Interviewer: The target is a bacterial GIY-YIG nuclease family protein.

Target sequence: MTTEKRKQLKDAYRDRHPEMGVLFFRCTPTSETFLMSATDIPAKFNHLRFQLADGLCPNKRLQELWKEYGEAAFETGTVKTLKYDDPNADHTEDLELLLELCLLDDPSSQRLWK

Starting antibody Fv, with VH and VL each numbered sequentially: VH: QVQLVQSGAEVKKPGSSVKVSCKASGGSFDVLALSWVRQAPGQGLEWMGWIIPLLGTKNYAQKFQGRVIITADESSNTAYMELNSLKSEDTAVYYCAKNRIAVDEGSRQIYALGMDIWGQGTMVTVSS VL: DIVLTQTPLSLPVSLGDQASISCRSSQSLLQSDGDTFLHWYLQKPGQSPKLLIYKVSNRHSGVPDRFSGSGSGTDFTLKISRVEAEDLGVYFCSQLYGFLIITFGAGTKLELK

Folding the sequences together gives this model.
């Protein structure tokens, strides 16, 4: 791999624009909905599913529901995306506000991470 | 870096309606509140109402209840203010402005803080 | 609705003067959480208003430190330590109480003698 190609790959990774925003897990049988913000929603889903499969999810209620009803009983996805120009900027305040607004919009929802 | 650009000046007859647009650029439309404020010639500022586009939540000043409709189109990052049954007293510059907001989770309330970004204003003239 | 009364309505000054503008509300603006949502705006001739001070005493980004806000309850003050030509215009106080309704004072015109 050339020095120029390595720099191009580093720049591309730095400048990638993953879907950012608020994700959800919804247990269909109970209607319990868990929300959290993420700078990289697909990556966060992968991480959480790994934890749930291993019984290591920090959210005890979500872990219990996952064990009782199984993955097939859950709906997952994006509640709302956050549009952004610079993926390397600090989006913490905007993401927290977006999460708070999503929680207000669905009173039956709760924070996945407390 | 959010910027608000409003539609151009309008001349209207009494009894008609006007719809002013406000396009947001350079930031997220979803995490802001937008107020509409008007100013008659030589007069002070008069708040008309606000919307939080994500929630569709709206509040109108009592004076404008029943005559003003504030809406938002998230796909185009554009908010609208429609004022119906126009009178000569409605001649004014109409501003859109971005409110800073905060959420109190305990009370489940939204605070509309100061208006930190303002559009350029839209002159609406109501005359026979 | 909460009424905001500004005094004076017109304030003639010379450049370099200290200026003081009062805003009085018809009822206390102190929220139950201890916050007070009283803001100050400057509108220069032919321009949109600009935020100067939010929550009584906090300067908005880019606002010079010659501007200061103070007060509590029903009585609030905006001070300019040394007036510059760019400070001329109309100053408005504004409030939010209870999340629903925003109101403005009638304005104070800062102008040269």
């Amino acid at each position: 791999m050339t020095t120029e190609k390595r720099k191009q790959l580093k720049d591309a990774y730095r400048d990638r624009h993953p879907e950012m925003g608020v994700l959800f897990f919804r247990c269909t049988p109970t209607s319990e909905t868990f929300l959290m913000s993420a700078t990289d929603i697909p990556a966060k889903f992968n991480h959480l599913r790994f934890q749930l499969a291993d019984g290591l999810c920090p959210n005890k209620r979500l872990q219990e529901l996952w064990k009782e009803y199984g993955e097939a009983a859950f709906e997952t996805g994006t509640v709302k995306t956050l549009k952004y120009d610079d993926p390397n900027a600090d989006h913490t305040e905007d993401l927290e506000l977006l999460l708070e607004l999503c929680l207000l919009d669905d009173p039956s929802s709760q924070r996945l991470w407390k | 870096q959010v910027q608000l650009v409003q539609s151009g000046a309008e001349v209207k007859k009494p009894g008609s309606s006007v719809k002013v647009s406000c396009k947001a650029s350079g930031g997220s439309f979803d995490v802001l509140a937008l107020s509409w404020v008007r100013q008659a010639p030589g007069q002070g500022l008069e708040w008309m109402g606000w919307i939080i586009p994500l929630l569709g939540t709206k509040n109108y000043a009592q004076k404008f209840q029943g005559r003003v409709i504030i809406t938002a189109d998230e796909s185009s990052n554009t908010a609208y203010m429609e004022l119906n049954s126009l009178k000569s007293e409605d001649t004014a510059v109409y501003y859109c402005a971005k409110n800073r907001i905060a959420v109190d989770e305990g009370s489940r309330q939204i605070y509309a803080l100061g208006m930190d970004i303002w559009g350029q204003g839209t002159m609406v003239t109501v005359s026979s | 609705d909460i009424v905001l009364t500004q005094t004076p309505l017109s304030l003639p000054v010379s450049l370099g003067d200290q200026a003081s503008i009062s805003c009085r509300s018809s009822q206390s603006l102190l929220q139950s959480d201890g916050d007070t949502f009283l803001h100050w705006y400057l509108q220069k001739p032919g321009q949109s208003p600009k935020l100067l001070i939010y929550k009584v005493s906090n300067r908005h980004s880019g606002v010079p430190d010659r501007f200061s806000g103070s007060g509590s309850g029903t009585d609030f003050t905006l001070k300019i330590s040394r007036v510059e030509a760019e400070d001329l215009g109309v100053y408005f106080c504004s409030q939010l109480y209870g999340f629903l309704i925003i109101t403005f004072g009638a304005g104070t015109k800062l102008e040269l003698k």

Designer: All structures and binding outcomes here come from computation, not measurement.

Interviewer: The first candidate changes VH isoleucine 101 to phenylalanine and glutamate 105 to arginine. Does it qualify as an improvement?

Designer: It doesn't; predicted binding is about flat. In CDR-H3, Phe101 keeps the contact with target Leu97 and adds target Leu101. Arg105 escapes the like charges of target Glu96 and Glu100, but turns a salt bridge with target Arg111 into a like-charge pairing. Gains and losses may cancel.

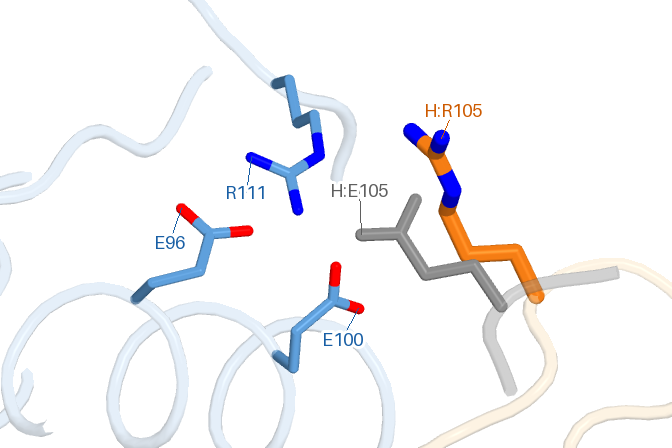
VH glutamate 105 to arginine, with the old side chain gray, the new one orange, and target Glu96, Glu100 and Arg111 blue. Only one of the repeated predictions is pictured each time, with dashes for its possible hydrogen bonds; the description keeps to bonds found in a majority of the models.

Interviewer: Estimate the effect of VH glutamate 105 to alanine with isoleucine 110 to aspartate.

Designer: It likely impairs binding severely, and no reliable pose emerges. Ile110 in CDR-H3 rests against target Leu104, so putting a charge against that hydrophobic side chain may be costly. Alanine also cannot make the salt bridge.

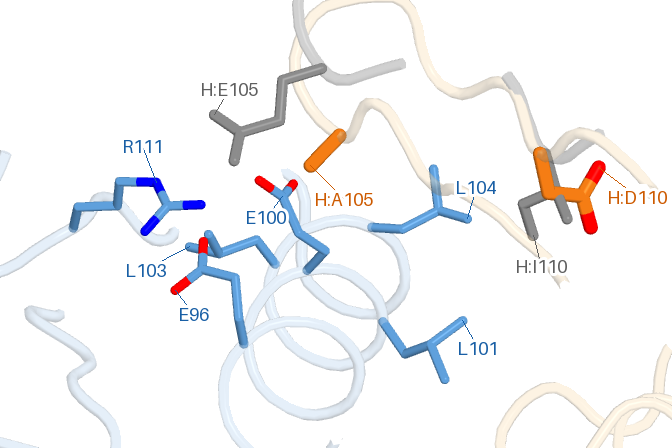
VH glutamate 105 to alanine and isoleucine 110 to aspartate, with target Glu100, Leu104 and Arg111.

Interviewer: How would you categorise VH valine 103 to glutamate with glutamate 105 to leucine?

Designer: Strongly affinity-reducing, by prediction. Val103 in CDR-H3 sits against target Glu100 and Leu104, where a glutamate would plausibly meet both repulsion and a nonpolar surface. Without a dependable pose, that remains an inference.

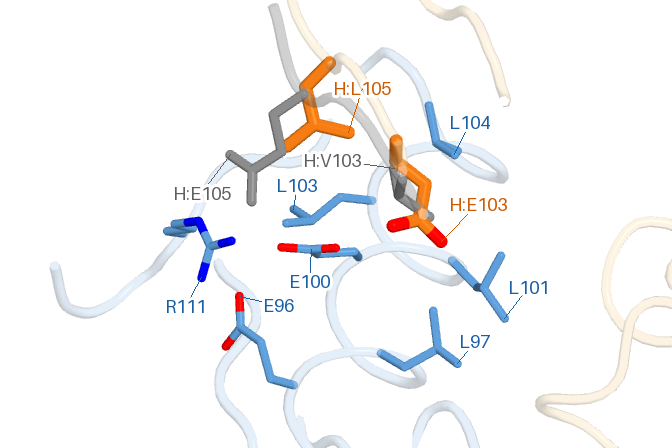
VH valine 103 to glutamate and glutamate 105 to leucine, with target Glu100, Leu104 and Arg111.

Interviewer: Is the binder worse after VH serine 28 to glycine and isoleucine 101 to methionine?

Designer: Yes, it is predicted to bind worse. Ser28 in CDR-H1 contacts target Leu82, whereas glycine only grazes target Lys83 and Asp94. Met101 still reaches target Leu97, so I suspect the lost Leu82 contact.

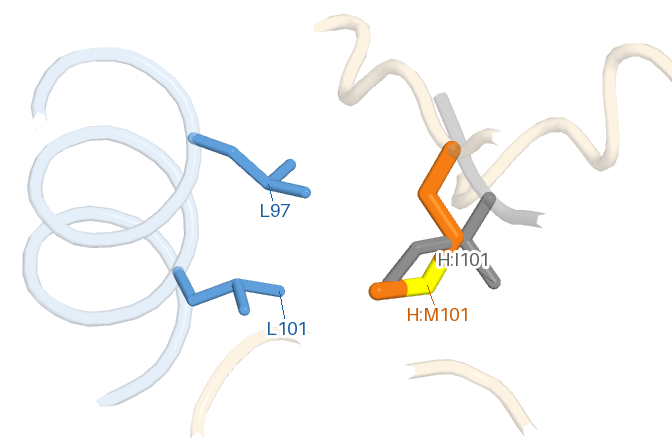
VH isoleucine 101 to methionine, with target Leu97 and Leu101.

Interviewer: Would VH valine 103 to alanine and arginine 108 to histidine make it stickier?

Designer: No, likely far less sticky, and the model cannot place it with confidence. Arg108 in CDR-H3 lies against target Leu104 and hydrogen-bonds to its backbone. Both replacements are shorter, which could weaken the hold on that leucine.

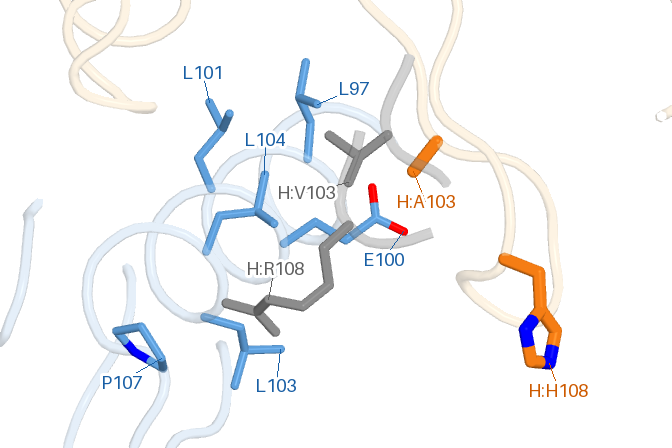
VH valine 103 to alanine and arginine 108 to histidine, laid onto the earlier design's pose, with target Glu100, Leu104 and Pro107.

Interviewer: Does VH valine 31 to asparagine with glutamate 105 to glutamine count as a gain?

Designer: No, computed binding is about level. Val31 in CDR-H1 touches target Leu82, Asp94, Leu97 and Leu98. Asparagine keeps the last two and hydrogen-bonds to the backbone of Asp94 and Leu98. Gln105 exchanges the salt bridge for hydrogen bonds to target Glu100. The new bonds may offset what is lost.

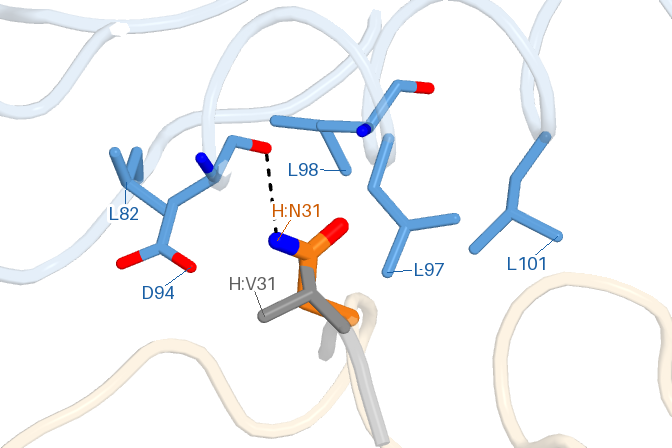
VH valine 31 to asparagine, with target Leu82, Asp94, Leu97 and Leu98.

Interviewer: What do you expect from VH aspartate 30 to glutamate and leucine 55 to aspartate?

Designer: They likely impair binding. Asp30 in CDR-H1 forms a salt bridge with target Lys80, which the longer glutamate trades for a hydrogen bond to the target's Lys83 backbone. In CDR-H2, Leu55 covers target Leu101 and Asp105; aspartate loses that packing and brings like charges together. Either could hurt.

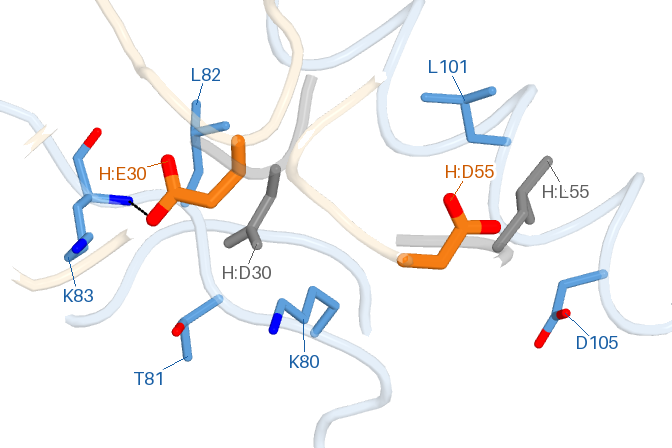
VH aspartate 30 to glutamate and leucine 55 to aspartate, with target Lys80, Lys83, Leu101 and Asp105.

Interviewer: Categorise VH glycine 26 to leucine with isoleucine 101 to methionine.

Designer: Affinity-neutral in the prediction. Position 26 in CDR-H1 only brushes target Asp85 either way, while Met101 touches target Leu97 and now Leu101. Methionine seems tolerated, which supports suspecting Gly28 earlier.

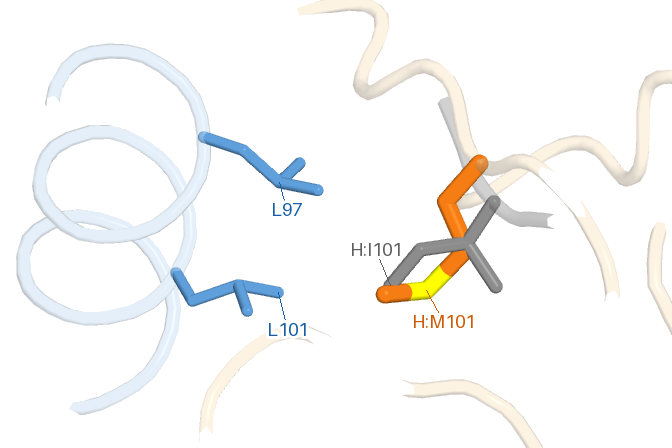
VH isoleucine 101 to methionine, with target Leu97 and Leu101.

Interviewer: Do VH valine 31 to leucine and valine 103 to asparagine make a poorer binder?

Designer: Yes, predicted binding falls, and the pose is uncertain. Asparagine puts a polar group where valine meets target Leu104, and leucine might fit differently among the target leucines around VH position 31. I cannot separate the two.

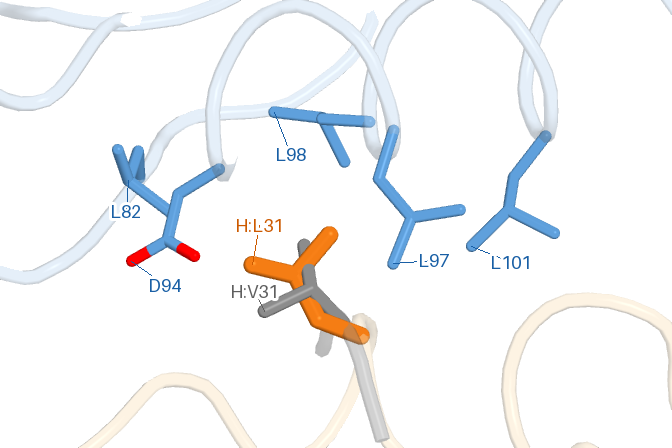
VH valine 31 to leucine, with target Leu82, Asp94, Leu97 and Leu98.

Interviewer: Are VH serine 28 to methionine and valine 31 to isoleucine likely to make it stickier?

Designer: Yes, likely stickier, and this becomes the best design so far. Met28 keeps target Leu82 and adds Lys80 and Leu98. Ile31 gives up target Leu82 but gains Leu101, retaining Asp94, Leu97 and Leu98. Together they probably cover the leucine-rich surface more fully.

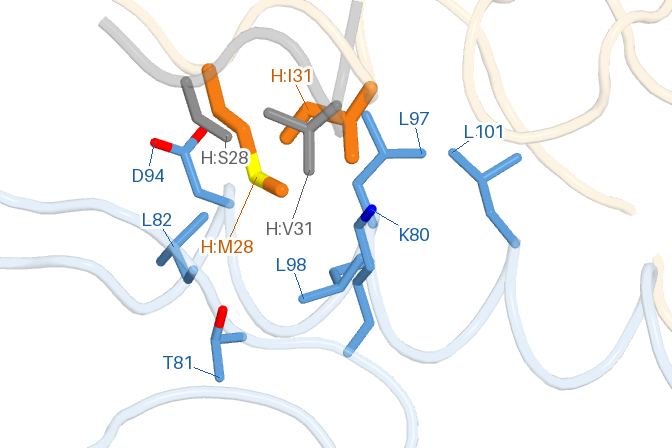
VH serine 28 to methionine and valine 31 to isoleucine, with target Lys80, Leu82, Leu97, Leu98 and Leu101.

Interviewer: With those carried forward, does VH isoleucine 101 to alanine with valine 103 to isoleucine qualify as progress?

Designer: It doesn't; predicted binding drops sharply, with no trustworthy pose. Alanine may be too short to reach target Leu97, and isoleucine may crowd target Glu100.

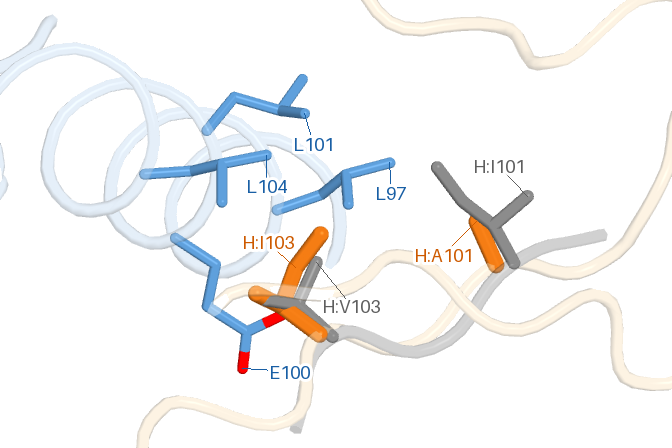
VH isoleucine 101 to alanine and valine 103 to isoleucine, with target Leu97, Glu100 and Leu104.

Interviewer: Estimate VH isoleucine 101 to tryptophan with arginine 108 to tyrosine.

Designer: They likely impair binding greatly, leaving the pose unresolved. Tryptophan may be too bulky beside target Leu97, although phenylalanine seemed to fit. Tyrosine may not reproduce Arg108's hold on target Leu104 and, in this design, Pro107.

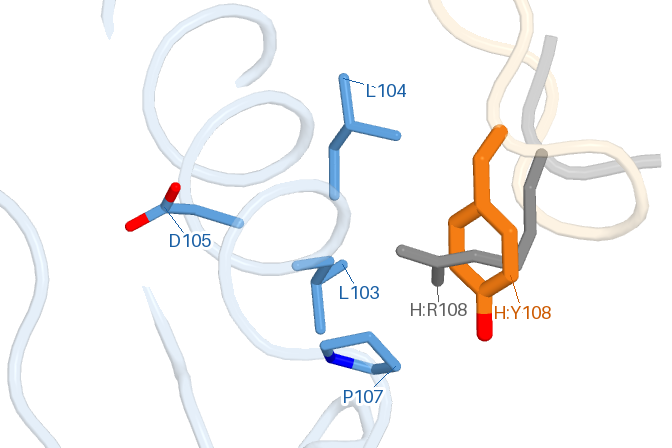
VH arginine 108 to tyrosine, with target Leu104 and Pro107.

Interviewer: Which category fits VH glutamate 105 to arginine with arginine 108 to leucine?

Designer: Affinity-reducing, as modelled. Leu108 still touches target Leu104 but loses the backbone hydrogen bond and target Pro107. Arg105 again faces target Arg111, and VH Met28 loses target Lys80. Since Arg105 appeared in a neutral candidate, losing Arg108 is the likelier cause.

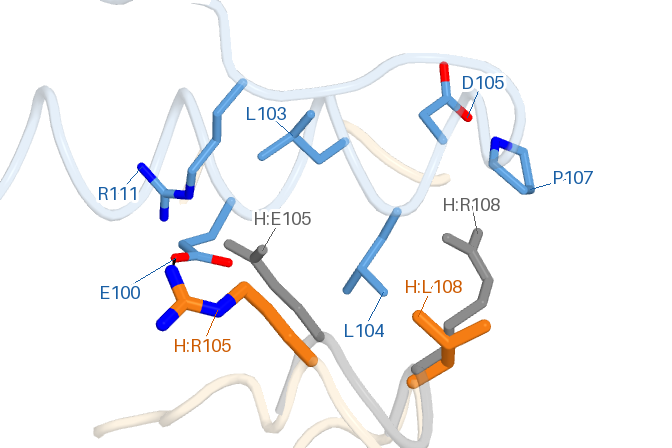
VH glutamate 105 to arginine and arginine 108 to leucine, with target Leu104, Pro107 and Arg111.

Interviewer: Is it worse than the best design so far after VH isoleucine 101 to leucine and glutamate 105 to leucine?

Designer: No, it is expected to bind about the same. Leu101 of VH keeps target Leu97, and Leu105 swaps its charge interactions for packing against target Leu103 and Leu104. VH Val103 gains target Leu101, while Met28 loses target Lys80. The salt bridge looks dispensable.

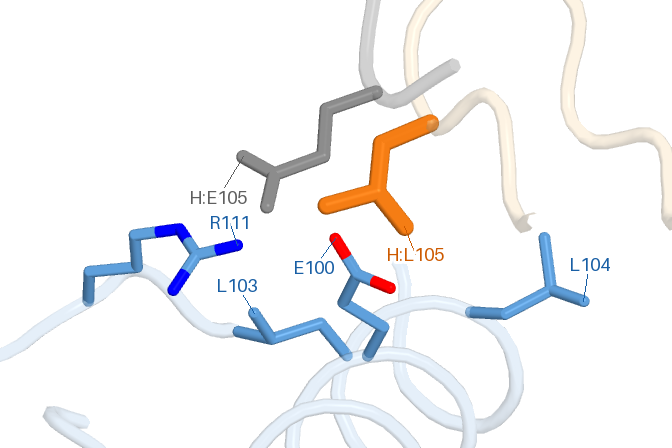
VH glutamate 105 to leucine, with target Glu100, Leu103, Leu104 and Arg111.

Interviewer: Would VH isoleucine 52 to valine and proline 53 to valine make it stickier?

Designer: Yes, likely stickier, making this the best design so far. The contacts don't explain it. In CDR-H2, position 52 only skims target Leu101 and position 53 has no stable contact, before or after; VH Met28 even loses target Lys80. Replacing proline might let the loop settle differently.

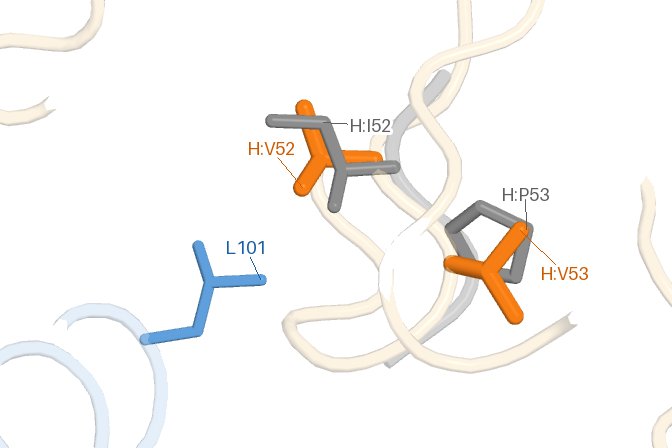
VH isoleucine 52 to valine and proline 53 to valine, with target Leu101.

Interviewer: Keeping both valines, does VH leucine 54 to tyrosine with glycine 56 to arginine count as a gain?

Designer: It does; predicted binding rises, and this is now the best design so far. Tyr54 in CDR-H2 keeps leucine's contacts with target Lys80 and Leu101 and adds Leu98, Cys102 and Asp105. VH Met28 regains target Lys80. The broad ring plausibly helps, though an indirect contribution is possible from Arg56, which, like glycine, makes no lasting contact.

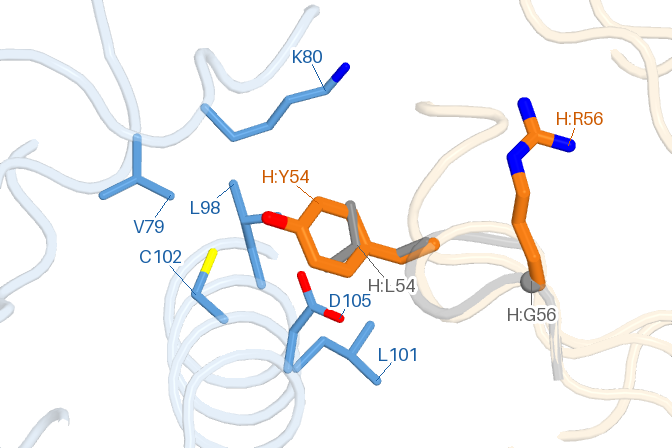
VH leucine 54 to tyrosine and glycine 56 to arginine, with target Lys80, Leu98, Leu101, Cys102 and Asp105.

Interviewer: From there, estimate VH tyrosine 54 to asparagine with isoleucine 101 to threonine.

Designer: They likely impair binding severely, and no convincing pose remains. Both are smaller and more polar, which probably sacrifices tyrosine's broad packing and isoleucine's contact with target Leu97.

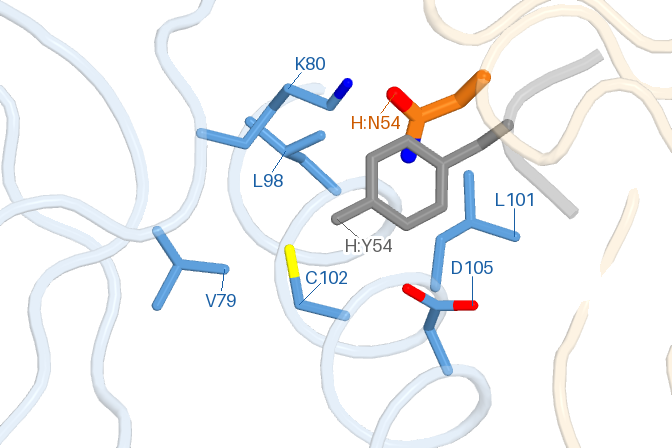
VH tyrosine 54 to asparagine, with target Lys80, Leu98, Leu101, Cys102 and Asp105.

Interviewer: Which design is best overall?

Designer: The one carrying VH Met28, Ile31, Val52, Val53, Tyr54 and Arg56, with VL unchanged. It is predicted to bind far better than the start, with a confidently modelled interface.

Final sequence: VH: QVQLVQSGAEVKKPGSSVKVSCKASGGMFDILALSWVRQAPGQGLEWMGWIVVYLRTKNYAQKFQGRVIITADESSNTAYMELNSLKSEDTAVYYCAKNRIAVDEGSRQIYALGMDIWGQGTMVTVSS VL: DIVLTQTPLSLPVSLGDQASISCRSSQSLLQSDGDTFLHWYLQKPGQSPKLLIYKVSNRHSGVPDRFSGSGSGTDFTLKISRVEAEDLGVYFCSQLYGFLIITFGAGTKLELK

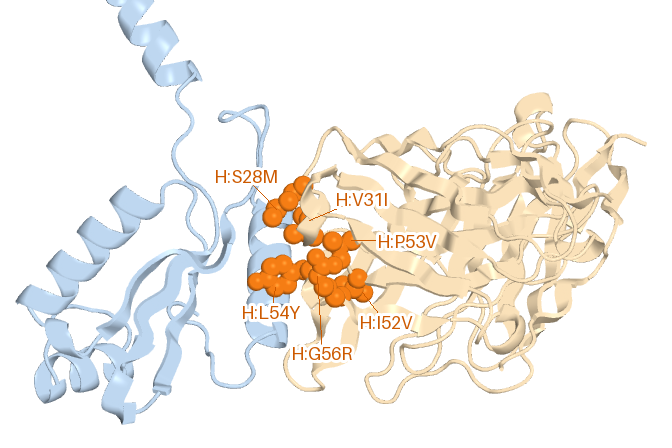
The whole final complex, with the target pale blue, the binder pale orange and side chains that differ from the start as orange spheres.

Interviewer: What does this target want from a binder?

Designer: The predictions favor hydrophobic coverage of its helical Leu97, Leu98, Leu101 and Leu104 and its loop residue Leu82, all supplied by VH. That means methionine at 28, isoleucine at 31, tyrosine at 54, leucine at 55, valine at 103 and isoleucine at 110. Position 101 accepts isoleucine, leucine, methionine or phenylalanine. Polar anchors come from VH Asp30, paired with target Lys80, and VH Arg108, bonded to the target's Leu104 backbone. VH position 105 seems permissive, and Val52, Val53 and Arg56 come with predicted gains but no clear contact.

The predictions argue against acidic residues at VH 55, 103 or 110, glycine at 28, a small polar residue at 54, very small or very bulky residues at 101, and replacing Val103 or Arg108. Because the substitutions come in pairs, each single-position preference remains an inference.